Researcher: The target is an AAA domain-containing protein from Rickettsia sp. MEAM1, or possibly one domain of it: MFDRDITDYIKYSAKYYPMVTVTGPRQSGKTTLVKMIFSDKPYVSLEDIDIREFAQNDPRGFLSTYSQGAIIDEVQYCPNLFSYIQTKVDNDQIAGQFILTGS

The starting design is an 80-residue minibinder: QSVTYRLYVREYSDRQFTFYLRDDNGNPKEFRLTELDEDIEEDEVEELRKKIRKIKKKNKGNPKKAFLEIVFLFLEFINR

Folding the sequences together gives this model.
């Protein structure tokens, strides 16, 4: 279900918050929503086993691939990554650097 | 890293909650949107609202802890 007011709010919040997280049930449309709002950002999903293994085994290398930020989908598949993301956003101070989703 | 935070919780709809985390200087740290499952009954949502108020009251001096407890509450509720 698409809500224009919440879409504008997410977009607006990414202008101030370096990390924006959207959670909800599977098939809630959250992935489609964030990809539409942040269409200029690289997209990567941690549901992909090859991507997940990269993030798990080399989180700093994974994040260096997305040094300016990314949409990182389904972060619950690699919870270890959170602390590395937090450190990076605190150092870089880039608004809307990472957009995270989870179920 | 010891960072003092401020927590804000808002409700856009019965099924959409937004959370803000800012430090004591007002610097933004995290914005979170959480959607509830469509099959959740209204009395369950009201129970959730009561738990949020209790968490905020219990952790009045520690907004980061309140934020984390509310995040875990929603994750548990979504995955029930």
């Amino acid at each position: 279900m698409f809500d224009r007011d919440i879409t504008d709010y997410i977009k607006y919040s990414a202008k101030y918050y370096p990390m924006v997280t959207v959670t909800g049930p599977r098939q809630s449309g959250k992935t489609t929503l964030v990809k539409m709002i942040f269409s200029d950002k690289p997209y990567v999903s941690l549901e992909d086993i090859d991507i997940r293994e990269f993030a798990q085994n080399d989180p700093r290398g994974f994040l260096s691939t997305y040094s300016q930020g990314a949409i990182i989908d389904e972060v619950q598949y690699c919870p270890n990554l959170f602390s590395y993301i937090q450190t990076k956003v605190d150092n870089d101070q880039i608004a809307g650097q990472f957009i995270l989703t989870g179920s | 890293q010891s960072v003092t935070y401020r927590l804000y919780v808002r409700e856009y709809s019965d099924r959409q909650f937004t959370f803000y985390l800012r430090d004591d200087n007002g610097n933004p740290k995290e914005f979170r949107l959480t959607e509830l499952d469509e099959d959740i009954e209204e009395d369950e949502v009201e129970e959730l609202r009561k738990k949020i108020r209790k968490i905020k009251k219990k952790n009045k001096g520690n907004p980061k802890k309140a934020f984390l407890e509310i995040v875990f509450l929603f994750l548990e509720f979504i995955n029930r």

Where does it sit?

Modeller: Its third strand pairs with the target strand spanning Met19 to Thr23. Nearby target helices present Ile6 and Tyr9 in one patch, and Phe82 and Asp90 in another. Every structure and effect on binding here comes from computation, not experiment.

Researcher: Do T18I, K29R and E30A together improve binding?

Modeller: Yes, predicted binding improves, and this candidate becomes the incumbent, the best design so far. Binder Ile18 offers target Tyr9 a more hydrophobic surface, and Arg29 keeps the salt bridge to target Asp90. Ala30 gives up glutamate's hydrogen bond to target Thr21, while binder Tyr5 and Arg10 gain hydrogen bonds to Asp90 and Tyr9, respectively. No substitution can be credited alone.

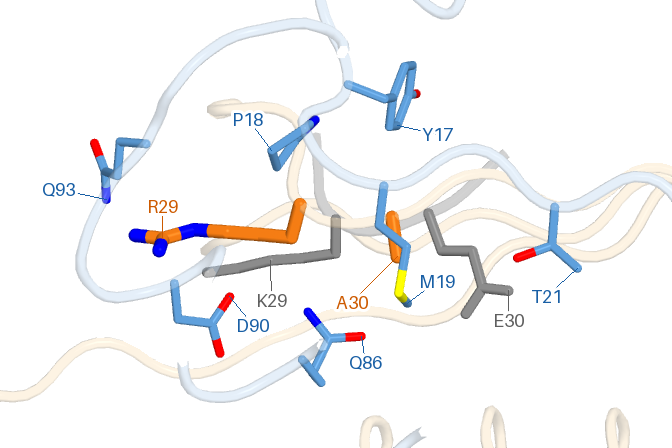
K29R and E30A near target Met19, Thr21 and Asp90, with old side chains gray, new ones orange and target residues blue. Here and below, any dashes link polar atoms that lie close in one sampled model; the text follows the consensus of the predictions, so the two can differ.

Researcher: How does the Y12F, L36Y candidate compare with the incumbent?

Modeller: It is predicted to bind far more weakly, and its placement is uncertain. In the incumbent, Tyr12 rests against target Ile6 and Tyr9, while loop residue Leu36 grazes target Pro25. Either the lost hydroxyl or the bulkier loop could be responsible.

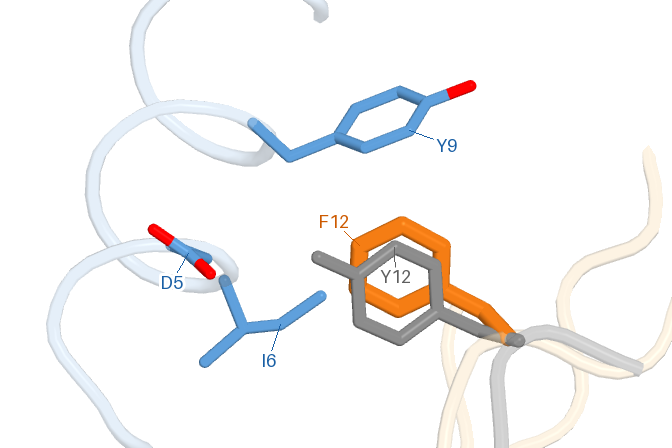
Y12F beside target Asp5, Ile6 and Tyr9.

Researcher: Could Y5F, R10S and L75I boost affinity?

Modeller: No, they are expected to reduce it sharply, and no reliable pose emerges. Phenylalanine cannot make binder Tyr5's hydrogen bond to target Asp90, and serine is probably too short to replace Arg10's to target Tyr9. Isoleucine also reshapes a helix residue that lay against target Gln76.

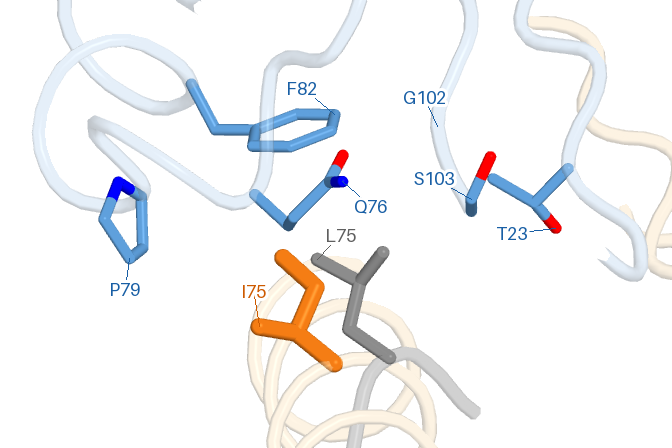
L75I among target Gln76, Pro79, Phe82 and Gly102.

Researcher: Does Y12F with R29K improve binding?

Modeller: No, predicted binding is worse, with no dependable placement. Phenylalanine retains the ring that met target Ile6 and Tyr9, and lysine the charge that paired with target Asp90. Tyrosine's hydroxyl or arginine's broader hydrogen bonding may therefore matter too.

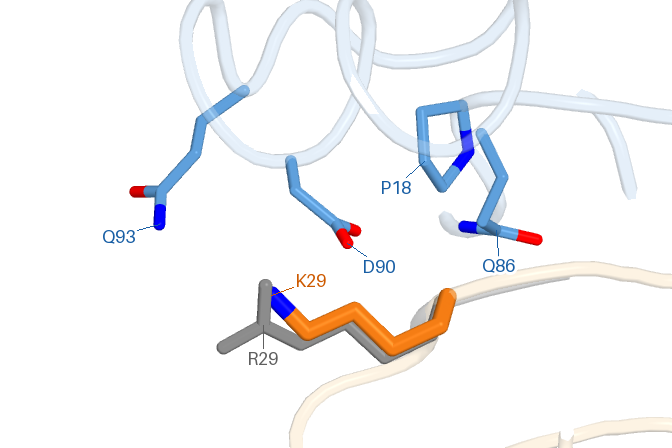
R29K near target Gln86, Asp90 and Gln93.

Researcher: Describe how A30S binds compared with the incumbent.

Modeller: It is modelled to bind about equally, so alanine stays. Both small side chains only brush target Tyr17, Met19 and Gln86 from the binder's third strand, and the added hydroxyl finds no steady partner there.

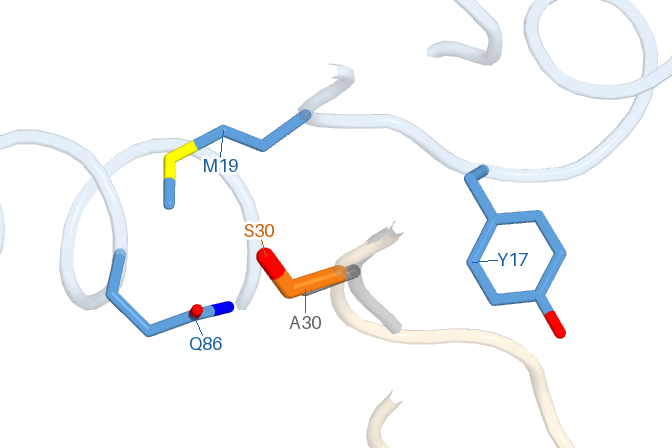
A30S beside target Tyr17, Met19 and Gln86.

Researcher: Could P28V, R29S and L68A strengthen binding?

Modeller: No, the prediction is a large loss, without a trustworthy pose. Serine cannot keep binder Arg29's salt bridge to target Asp90. Valine may loosen the loop where Pro28 meets target Tyr16 and Tyr17, and alanine offers target Phe82 less surface than Leu68 does.

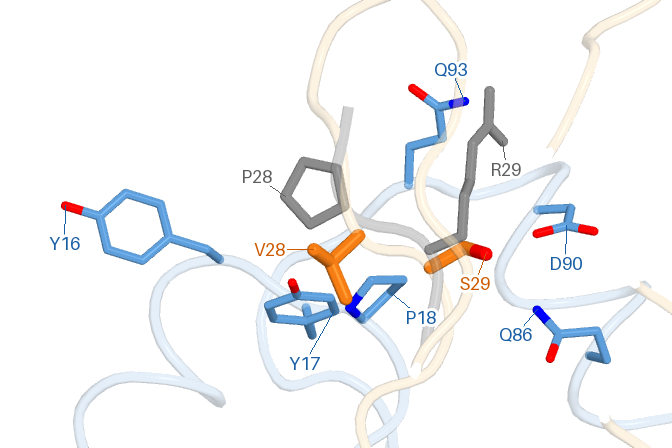
R29S and P28V, overlaid on the earlier design's pose, near target Tyr16, Tyr17 and Asp90.

Researcher: Do L33R, D37V and F67L improve binding?

Modeller: No, computed binding is far worse, and the new contacts are unclear. Binder Leu33 lies against target Ile6, a hydrophobic setting that probably suits arginine poorly. However, replacing Asp37 beside target Pro25, or Phe67 near target Met19, could also contribute.

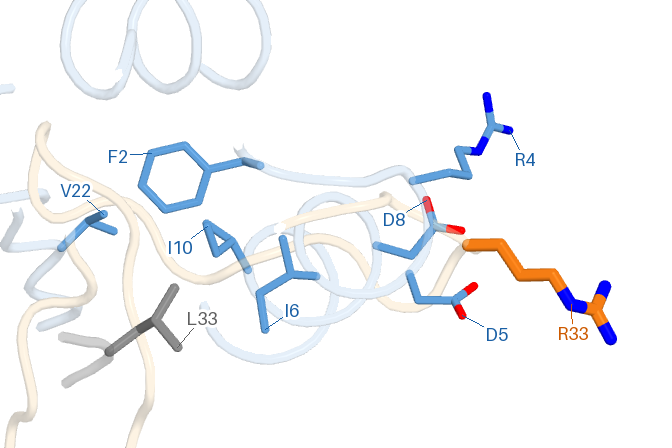
L33R, overlaid on the earlier design's pose, near target Phe2, Ile6 and Ile10.

Researcher: How does the Y12I, N79Q, R80Q candidate compare?

Modeller: It is predicted to bind much more weakly and cannot be placed reliably. Binder Asn79 and Arg80 have no lasting target contact in the incumbent, so losing Tyr12's side chain against target Ile6 and Tyr9 is the likelier cause, though it is not isolated.

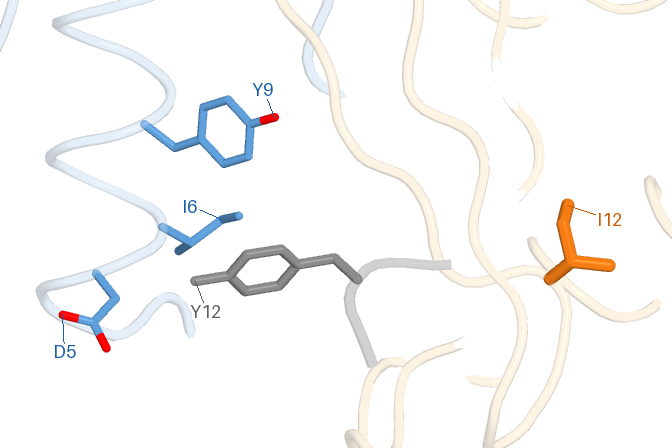
Y12I, overlaid on the earlier design's pose, beside target Asp5, Ile6 and Tyr9.

Researcher: Could L33F boost affinity?

Modeller: Yes, it is expected to, and it joins the incumbent. Binder Phe33 keeps leucine's backbone hydrogen bonds to target Thr21 and Thr23 and its contact with Ile6, and also reaches target Phe2. The larger ring plausibly fills this hydrophobic space better.

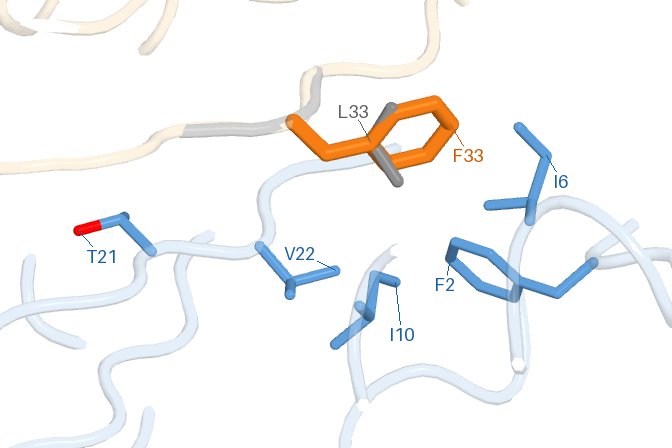
L33F among target Phe2, Ile6 and Ile10.

Researcher: Do V71L and L75F improve binding?

Modeller: Yes, predicted binding improves greatly, and both are carried forward. On the binder's second helix, Leu71 keeps valine's contact with target Phe82. Phe75 retains target Gln76 and Gly102 and adds Val75 and Ser103. Binder Phe67 also settles against Phe82, although Arg32 loses a hydrogen bond to target Thr23. Fuller packing probably explains the pair's gain.

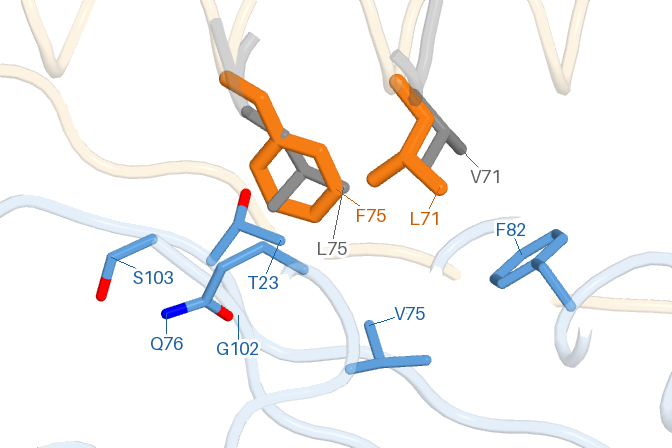
L75F and V71L near target Val75, Gln76, Phe82 and Ser103.

Researcher: Describe how L21Y with R29E compares with this incumbent.

Modeller: Modelled binding is far weaker. Binder Glu29 hydrogen-bonds to target Gln86 but puts a negative charge beside Asp90, where arginine made a salt bridge, so repulsion is a likely cause. Binder Tyr5 also loses Asp90, and Arg22 its hydrogen bond to target Tyr17. Binder position 21 remains peripheral.

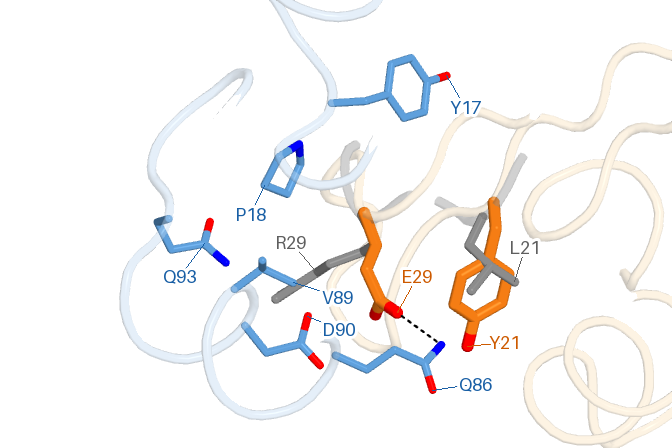
R29E and L21Y near target Tyr17, Gln86 and Asp90.

Researcher: Could Y5H and T34L strengthen binding?

Modeller: No, they are predicted to weaken it greatly. The shorter binder His5 loses tyrosine's hydrogen bond and packing with target Asp90. Leu34 touches target Thr23 but lacks threonine's hydrogen bond. Binder Phe75 trades target Ser103 for Thr23, and Phe67 leaves target Phe82. The lost polar contacts may explain much of the drop.

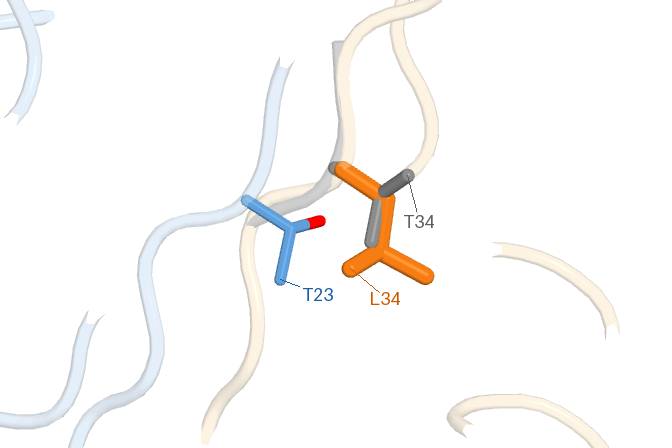
T34L beside target Thr23.

Researcher: Does F31I improve binding?

Modeller: No, it is roughly neutral in the prediction, so phenylalanine stays. Binder Ile31 preserves the strand pairing and contacts with target Ser13, Tyr17 and Val20, but loses Tyr9. Binder Phe33 shifts from target Phe2 to Tyr9, Ile10 and Ser13, which may compensate.

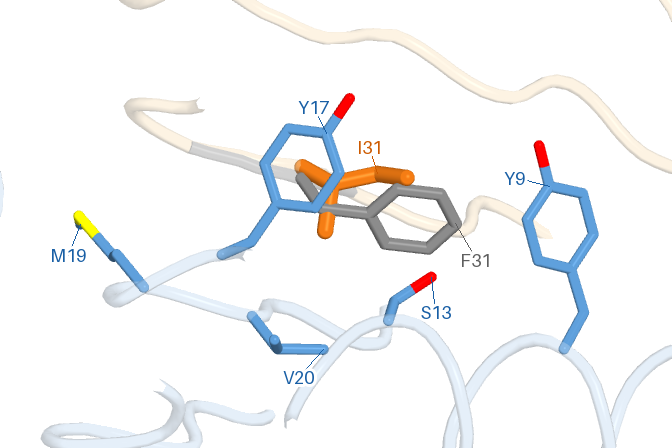
F31I among target Tyr9, Ser13, Tyr17 and Val20.

Researcher: How does the A30G, F72L candidate compare?

Modeller: It is computed to bind much as the incumbent does and is not adopted. Binder Gly30 only skims target Met19, where alanine packed, while Leu72 replaces phenylalanine against target Pro79. Neither the methyl group nor the ring appears essential.

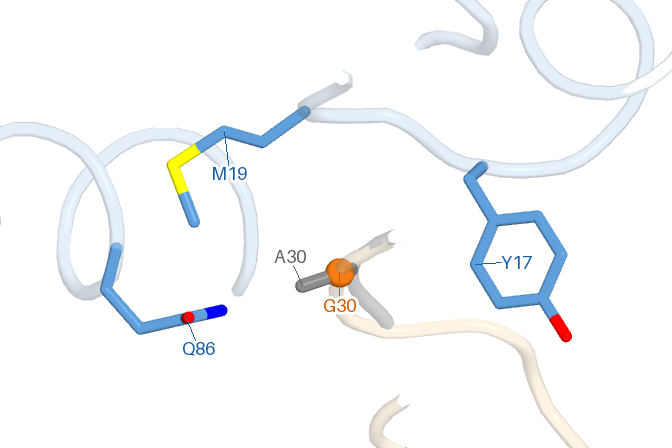
A30G beside target Tyr17, Met19 and Gln86.

Researcher: Could F33R and K64Y boost affinity?

Modeller: No, expected affinity falls steeply, and the pose is unresolved. Arginine brings charge to where binder Phe33 meets target Phe2 and Ile6, and tyrosine cannot keep Lys64's salt bridge to target Asp90. Either could be costly.

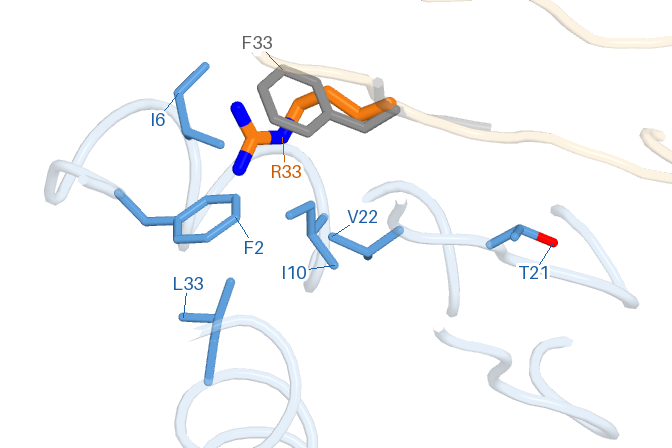
F33R, overlaid on the earlier design's pose, near target Phe2, Ile6 and Ile10.

Researcher: Do S13K, F31I and E35Q improve binding?

Modeller: No, predicted binding is about level, and the incumbent stands. Binder Lys13 gains salt bridges to target Asp3 and Asp5, and Gln35 gains contact with target Met1 and Phe2. Binder Phe33 again covers target Tyr9 as Ile31 leaves it. The added contacts do not explain the flat result.

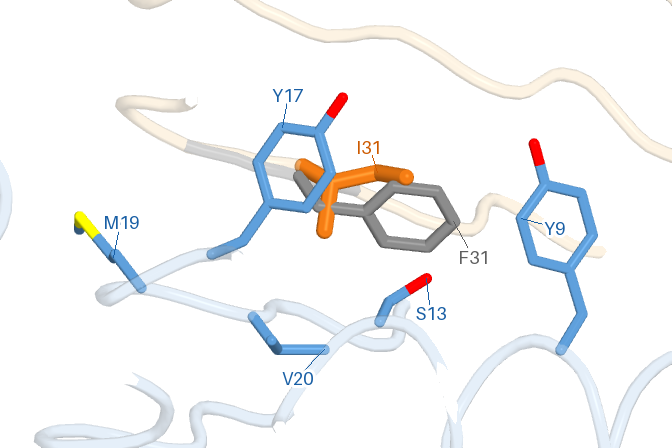
F31I near target Tyr9, Ser13, Met19 and Val20.

Researcher: Describe how Y20K with E35Q compares.

Modeller: Modelled binding is about the same, so neither is kept. Binder Lys20 lies against target Tyr17 as tyrosine did and hydrogen-bonds to target Tyr9, suggesting its long chain can stand in for the ring. Gln35 adds contact with target Met1 and keeps the backbone bond to Thr23.

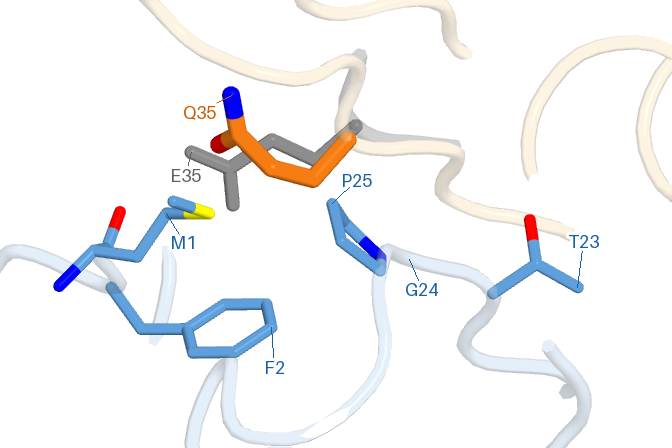
E35Q near target Met1, Phe2 and Thr23.

Researcher: Could F31I, T34V and I78L strengthen binding?

Modeller: No, it is expected to stay level, leaving the incumbent in place. Binder Val34 loses the hydrogen bond to target Thr23, so that bond seems dispensable here. Leu78 keeps target Gly24 and swaps Ser103 for Pro25, while Ile31 again cedes target Tyr9 to binder Phe33. Gains and losses may cancel.

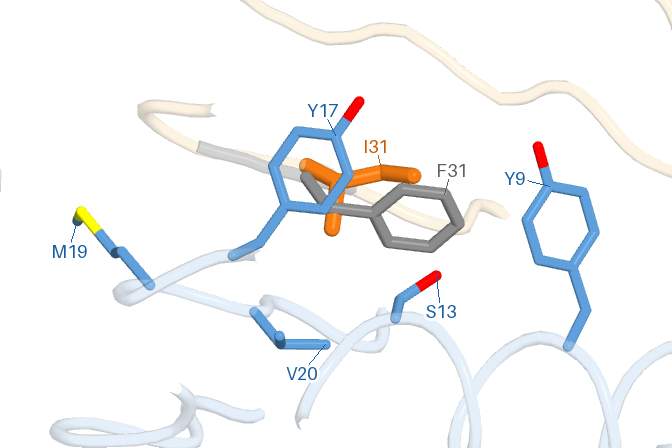
F31I beside target Tyr9, Tyr17 and Val20.

Researcher: Which design is best overall?

Modeller: The one carrying T18I, K29R, E30A, L33F, V71L and L75F, with a confidently modelled interface and far better predicted binding than the start: QSVTYRLYVREYSDRQFIFYLRDDNGNPRAFRFTELDEDIEEDEVEELRKKIRKIKKKNKGNPKKAFLEILFLFFEFINR

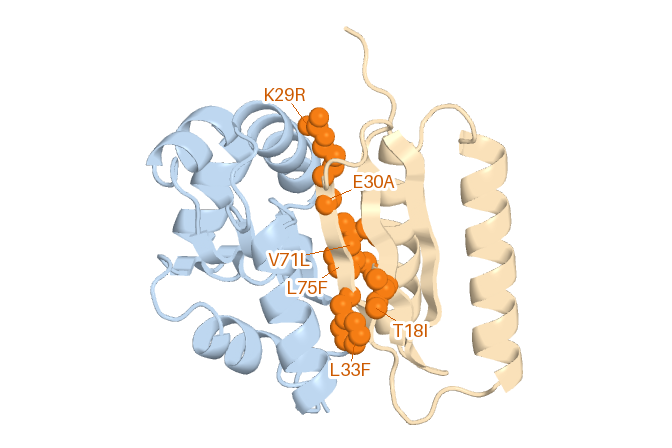
The final complex, with the target pale blue, the binder pale orange and side chains that differ from the start as orange spheres.

Researcher: What does this target want from a binder?

Modeller: The predictions favor a strand whose backbone at positions 31, 33 and 35 pairs with target Met19 to Thr23, flanked by hydrophobic packing. Binder position 33 does best with phenylalanine, while 31 accepts isoleucine too and 30 tolerates several small residues. On the helix, they favor Leu71 and Phe75 together, covering target Phe82 and the surface around Gln76.

They also favor positive charge and hydrogen-bond donors around target Asp90, supplied by binder Arg29, Lys64 and Tyr5, and keeping binder Tyr12 against target Ileu6 and Tyr9. They disfavor an acid at 29, arginine at 33, and replacing Tyr5 or Tyr12, although each of those warnings rests on candidates with several substitutions.